Designing a nanobody against a MIP18 family-like protein

The surface that the binder comes to cover is a patch of loops and neighbouring helices on a MIP18 family-like domain-containing protein. The structures and every effect on binding described here are computed, not measured.

Target sequence: MYLSLFKTKYSLSLAEKVREKLRNFRDPVTGLSIVESQAMLSVKELDEGIIQIEFTPSSPYNPMAFSYAMALKAISLKVEGVKKVAVICKNHVMADRINEEVNR

Starting nanobody: QVQLQESGGGLVMTGGSLRLSCAVSGRPLDDFVIAWFRQAPGKEREFVSGMIWKFGMAYSADSVKDRFTISRDKTKNTVYLQMNSLKPEDTAVYYCAAMKPGFGANLANEAEYDYWGQGTQVTVSS

The predicted pose of the binder on its target:
Amino acid sequence: MYLSLFKTKYSLSLAEKVREKLRNFRDPVTGLSIVESQAMLSVKELDEGIIQIEFTPSSPYNPMAFSYAMALKAISLKVEGVKKVAVICKNHVMADRINEEVNR
Amino acid sequence: QVQLQESGGGLVMTGGSLRLSCAVSGRPLDDFVIAWFRQAPGKEREFVSGMIWKFGMAYSADSVKDRFTISRDKTKNTVYLQMNSLKPEDTAVYYCAAMKPGFGANLANEAEYDYWGQGTQVTVSS
């Protein structure tokens, strides 16, 4: 029990490592990270090395949503231990098309 | 600097079809959004259909999504609006518009579009 809490406190899970790498990727115009640019973003490890990222763009009509989906995937694949990344865009007028293309 | 020129408007009977063209010049449109807006007499200008140039991903307003299709020809640097099953309420001046999207952009918000064509009249008669 204490060793488990101690490990969690002083080491990052793969999902947390991915989220931290994403937080460091910033828009040079706004200064916001790709994480802060979304209305919602979650990172989960579904199985060893298998990452799922769900995000809701700042607006259902944000034309940058596909670019964000591709960047989320590409950046996350650079994290050591990540084998596969699935990206799910939610609450966007092009979500089905984006999700089809980014996960191909 | 981006220049837009619409063409293809005209008079058509109810149920007919028209294809509008928007020729784009000035500079590469790699990350631009190109959209069609329309304005009927006495009404506010409204979003019709838009496309993210680079990816060909498109969205059309609910009122026209079953009848209008936006497309592009990258070799001609041109965006098209195919309008089928036209109705008298589609009568309007149709405008082509472009923006370079930034953070938080909204493709349906006309205030975010920096470049506009002169418009082409579409008239649908009974």

Residues are numbered sequentially along each chain, not by an antibody scheme. All substitutions are in the nanobody's binding loops, or CDRs. The starting design, which has no reliably modelled position on the target, is the current lead until a variant outranks it.

1. What does Y59→S, which removes an aromatic ring from CDR2, do? Predicted binding is reduced. Neither design docks convincingly, so no particular contact can be blamed, and the starting design stays.

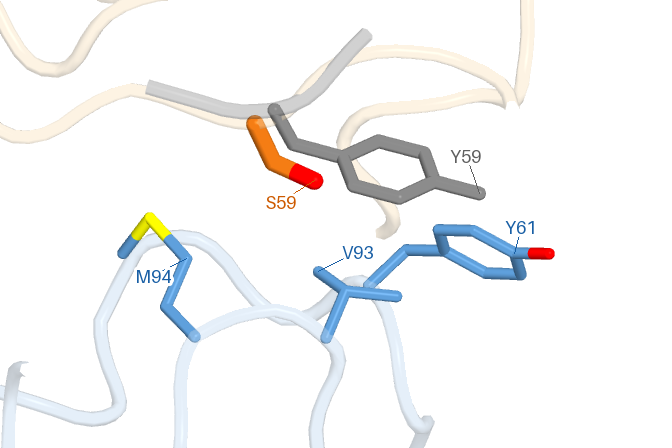
Y59→S near target Y61, V93 and M94, with the old side chain gray, the new one orange and target residues blue, as in all close-ups. The close-ups each come from a single predicted structure, whose polar contacts are dashed; some don't hold up in repeat predictions, and the text doesn't count them.

2. How does L107→Q, a polar amide replacing a hydrocarbon in CDR3, fare? Predicted affinity is lower, and the variant is dropped. Its placement is as uncertain as the start's, so contacts offer no explanation.

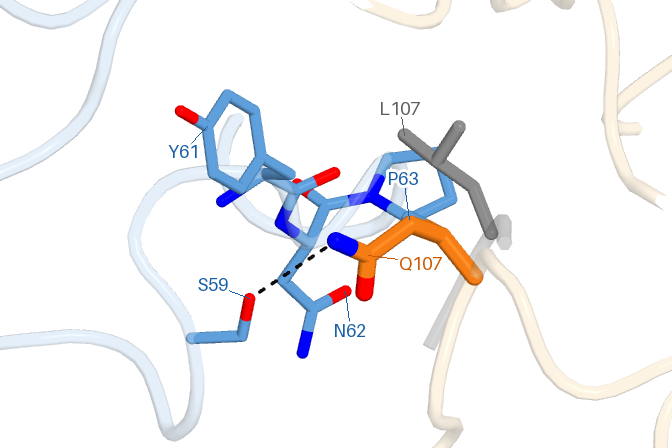
L107→Q near target Y61, N62 and P63, with the old binder overlaid on the new pose.

3. What comes of M57→I + A105→H, in CDR2 and CDR3 respectively? This variant is a poorer predicted binder. There is still no dependable pose, and the effects of the branched isoleucine and the larger histidine cannot be separated.

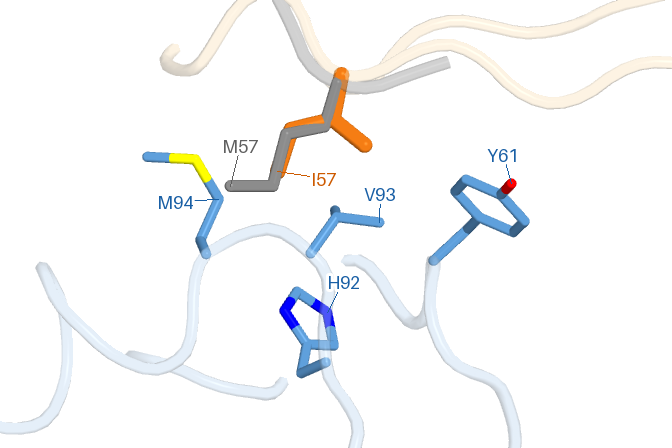
M57→I near target Y61, V93 and M94, with the old binder overlaid on the new pose.

4. What if A105→S adds just a hydroxyl to CDR3? Predicted binding is improved, and this variant becomes the current lead. The nanobody now takes a well-defined position, with its S105 against target P63. Serine may favor a loop shape that suits this surface, though one contact hardly explains the whole change.

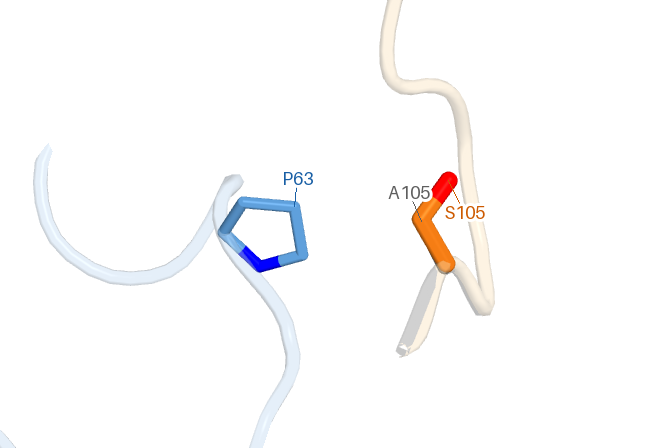
A105→S beside target P63.

5. How does CDR2 respond to F55→T + A58→V? The variant is predicted to bind worse, and its placement becomes uncertain. In the current lead, F55 rests on target F66 and M70, while A58 only grazes target M94. Losing a ring from that nonpolar patch is a plausible cost, but the valine may contribute too.

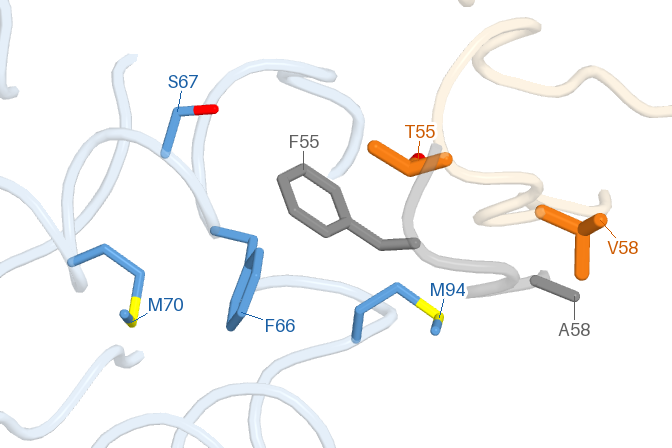
F55→T + A58→V near target F66, M70 and M94.

6. What follows from N106→L in CDR3? Predicted affinity is much lower. The binder's N106 lies against target Y61, and with leucine no reliable pose remains. The two side chains are similar in size, so the amide's polarity or its influence on loop shape may matter.

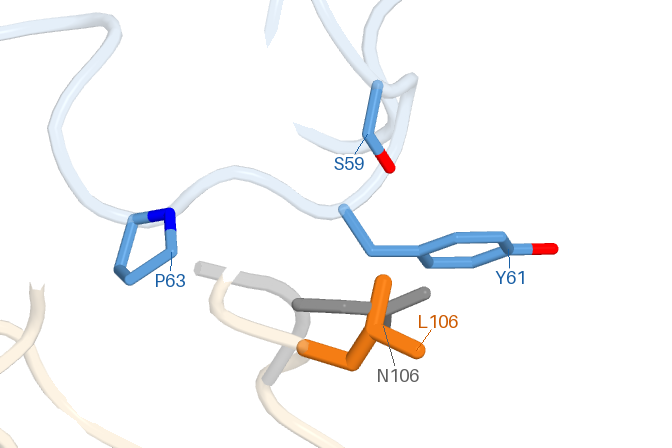
N106→L near target S59, Y61 and P63.

7. Where does M57→V + Y59→M, both in CDR2, leave the design? Predicted binding is sharply reduced, and docking is no longer clear. The binder's M57 reaches target F66, R97, I98 and E101, while its Y59 meets target Y61 and V93. Valine probably lacks methionine's flexible reach, although either substitution could be responsible.

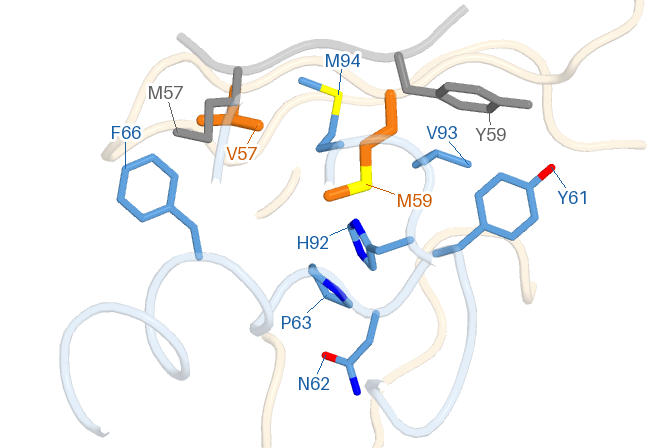
M57→V + Y59→M near target Y61, F66, V93 and M94.

8. What about F55→I in CDR2 together with G102→K in CDR3? The result is a far poorer predicted binder, with no settled placement. Isoleucine replaces the ring that meets target F66 and M70, and lysine adds bulk and charge where glycine skims target N62 and M64. Either could disturb the fit.

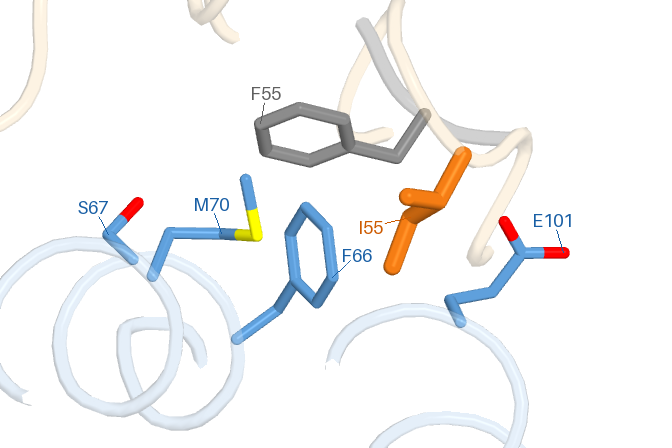
F55→I near target F66, S67 and M70.

9. What is the effect of L107→R, a positive charge in CDR3? Predicted affinity is far lower, and the pose turns unreliable. The binder's L107 contacts target Y61 and forms a backbone-to-backbone hydrogen bond with it. Arginine has the same backbone atoms, so this result and the earlier glutamine suggest that the site prefers a nonpolar side chain.

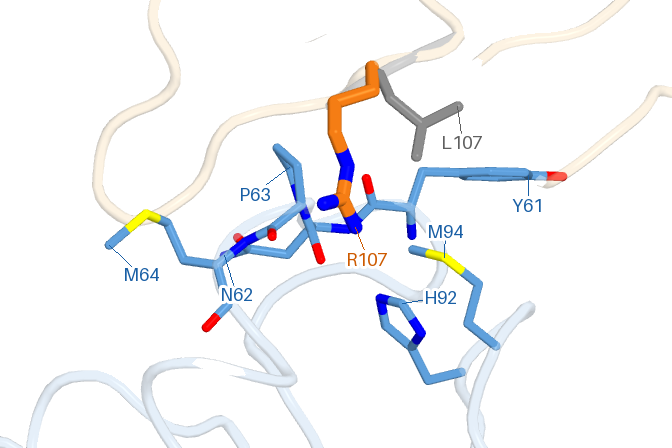
L107→R near target Y61, P63 and M94, with the variant overlaid on the earlier design's pose.

10. How does an aromatic ring in CDR3, through N106→Y, work out? This variant is predicted to bind much worse and cannot be placed with confidence. Neither tyrosine nor leucine stands in for asparagine beside target Y61, which suggests a need for something both compact and polar.

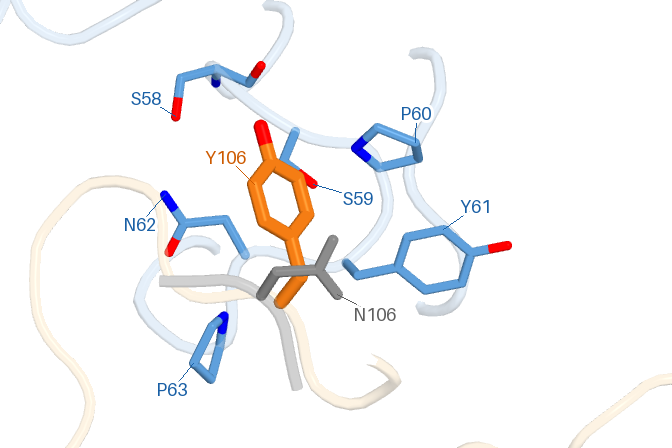
N106→Y near target P60, Y61 and P63, with the variant overlaid on the earlier design's pose.

11. What happens with Y59→F in CDR2 plus F103→V in CDR3? Predicted binding is greatly reduced, leaving the pose in doubt. The first substitution removes a hydroxyl from the residue touching target Y61 and V93. The second removes a ring that contacts target D27, S37 and Y68. Neither is tested alone, so the cause stays open.

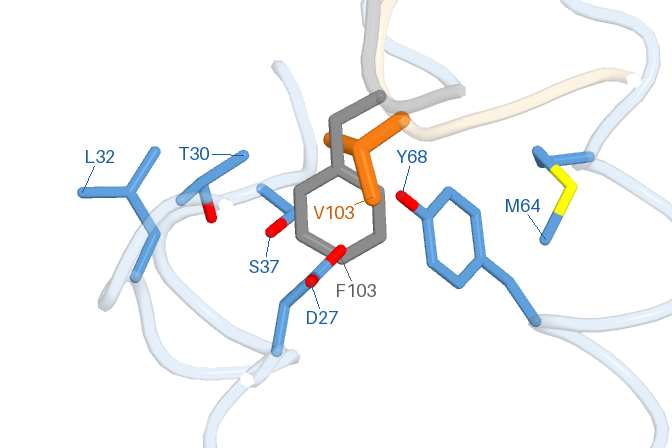
F103→V near target D27, S37 and Y68.

12. What do two serines in CDR2, A58→S + Y59→S, do? Predicted binding is essentially unchanged, and the current lead stays. The binder's S58 brushes target M94, as alanine does. Its S59 gives up target Y61, keeps V93 and gains M94. The new contact may offset the lost one, so tyrosine is dispensable in this pairing, although Y59→S alone ranks below the starting design.

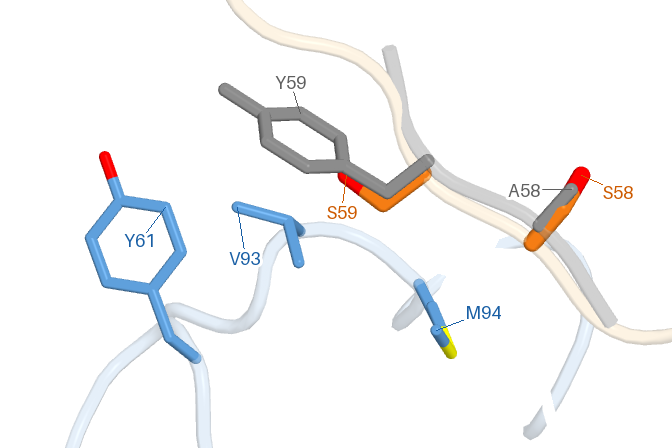
A58→S + Y59→S near target Y61, V93 and M94.

13. What if I52→L merely moves a branch point in CDR2? Predicted affinity is much lower, with no trustworthy pose. The binder's I52 sits against target P63 and M94. Since leucine is equally large and similarly hydrophobic, the position probably depends on shape.

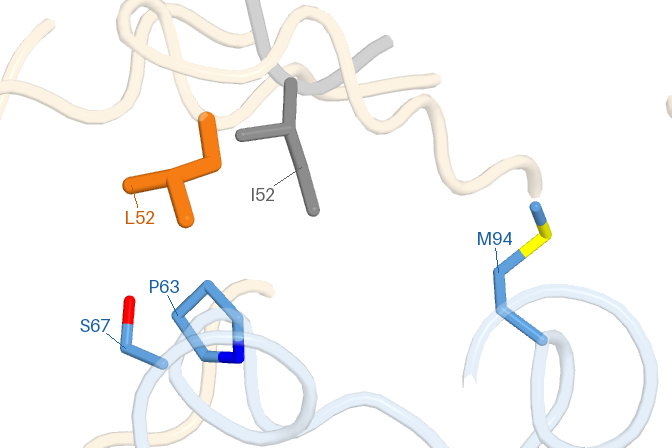
I52→L near target P63, S67 and M94.

14. How is a larger ring system in CDR2, Y59→W, received? The variant is a much poorer predicted binder, and its docking is unresolved. Tryptophan may be too bulky for the space by target Y61 and V93 that accommodates tyrosine or, in the preceding pair of serines, a far smaller residue.

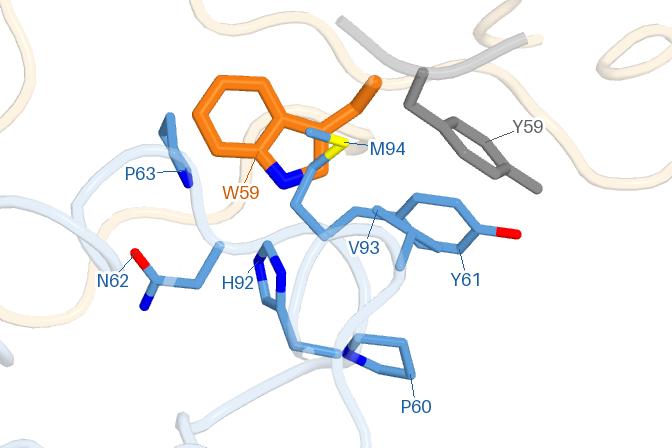
Y59→W near target Y61, V93 and M94.

15. What does F55→L in CDR2 do by itself? Predicted binding is strongly reduced, and a defined pose is lost. This variant isolates the position, and it agrees with those carrying threonine and isoleucine. Target F66 and M70 seem to call for a flat aromatic face, as hydrophobicity alone falls short.

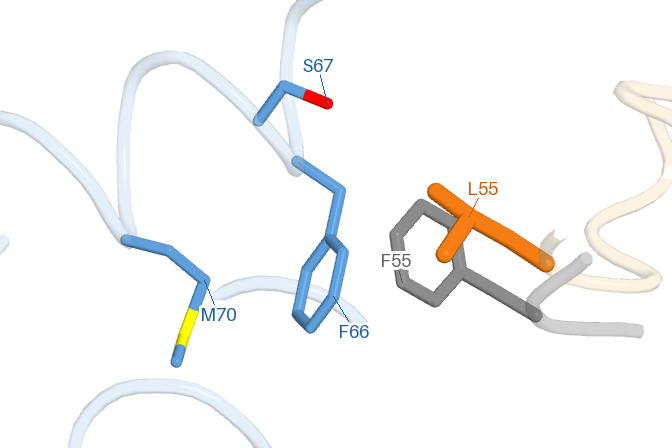
F55→L near target F66, S67 and M70.

16. What comes of adding two methyl groups to CDR3 with A108→V? Predicted affinity is far higher, and this variant takes over as the current lead. Alanine only just reaches target Y61, whereas valine rests firmly against it. The likely benefit is fuller nonpolar contact with the tyrosine.

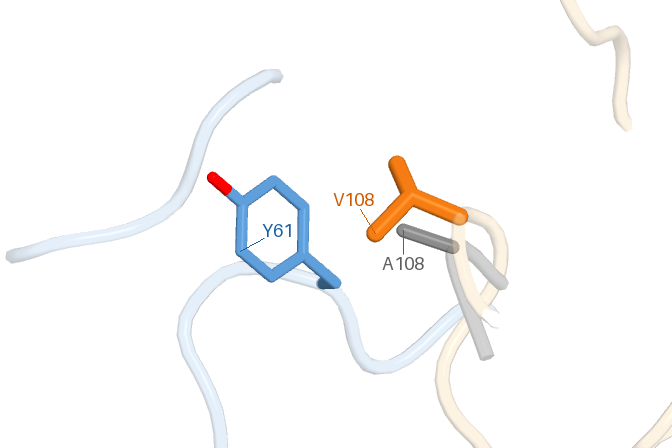
A108→V beside target Y61.

17. How does P101→A + L107→F, both in CDR3, turn out? Predicted binding is improved, and both substitutions are carried forward. The binder's F107 retains the backbone hydrogen bond and contact with target Y61, and adds P63, V93 and M94. Its A101 keeps target P63 but loses proline's contact with M64. Elsewhere, binder M57 gains target M94, and binder F103 loses target S37. The ring's wider coverage is a plausible reason, but removing proline may also help the loop adjust.

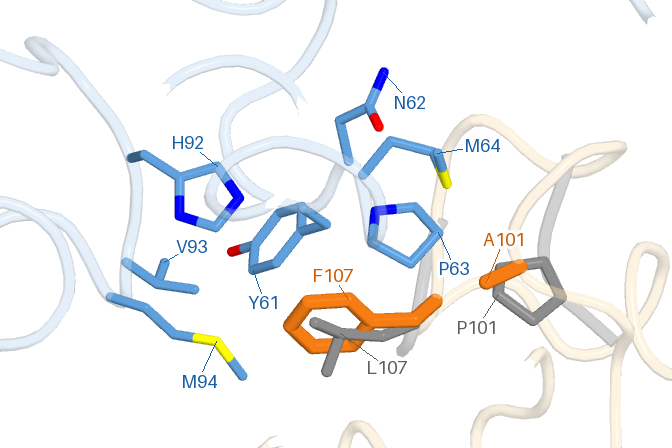
P101→A + L107→F near target Y61, P63, M64, V93 and M94.

18. What does Y59→L in CDR2 bring? The variant is predicted to bind far worse and is not kept. Leucine touches target Y61 and V93 just as tyrosine does, so the contacts do not account for the drop.

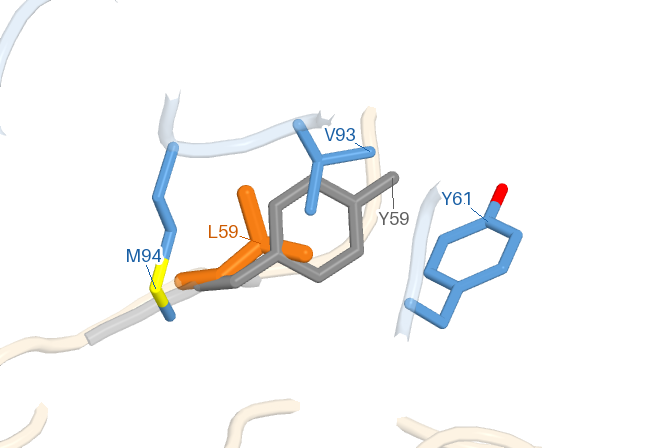
Y59→L near target Y61, V93 and M94.

The best design overall is variant 17, carrying P101→A + A105→S + L107→F + A108→V, all in CDR3. It is a far better predicted binder than the start, and its interface is modelled with confidence.

Final nanobody: QVQLQESGGGLVMTGGSLRLSCAVSGRPLDDFVIAWFRQAPGKEREFVSGMIWKFGMAYSADSVKDRFTISRDKTKNTVYLQMNSLKPEDTAVYYCAAMKAGFGSNFVNEAEYDYWGQGTQVTVSS

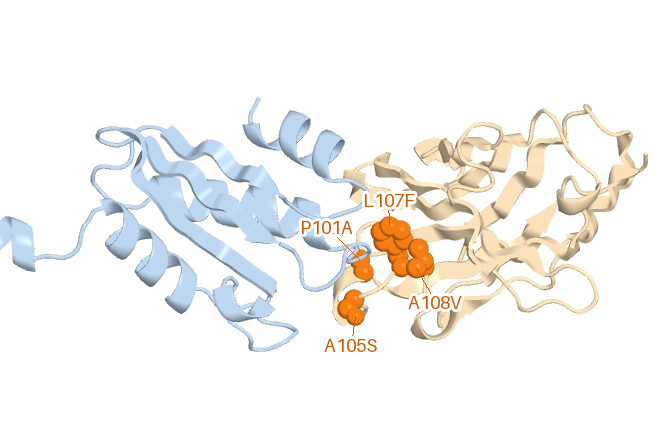
The final complex, with the target pale blue, the binder pale orange and side chains that differ from the start as orange spheres.

The predictions favor a binder that encloses target Y61 and P63 and extends nonpolar contact over V93 and M94. In CDR3, that means asparagine at 106, valine at 108 and phenylalanine at 107, whose backbone hydrogen-bonds to target Y61. That phenylalanine is tested only alongside alanine at 101, which joins binder V33 and I52 around target P63. Serine is favored at 105, perhaps indirectly, since it is not among the final contacts.

In CDR2, the predictions favor isoleucine's shape at 52 and an aromatic ring at 55, facing target F66 and M70. Tyrosine at 59 is unbeaten, though serines at 58 and 59 together roughly match it. Binder M57, spanning target F66, M94, R97, I98 and E101, and binder F103, finally against target V29, appear worth keeping, but neither is changed alone.

The computed results argue against polar or charged side chains at 107, leucine or tyrosine at 106, and leucine or tryptophan at 59. They also caution against assuming that similar hydrophobic residues are interchangeable: leucine at either 52 or 55 greatly lowers predicted affinity.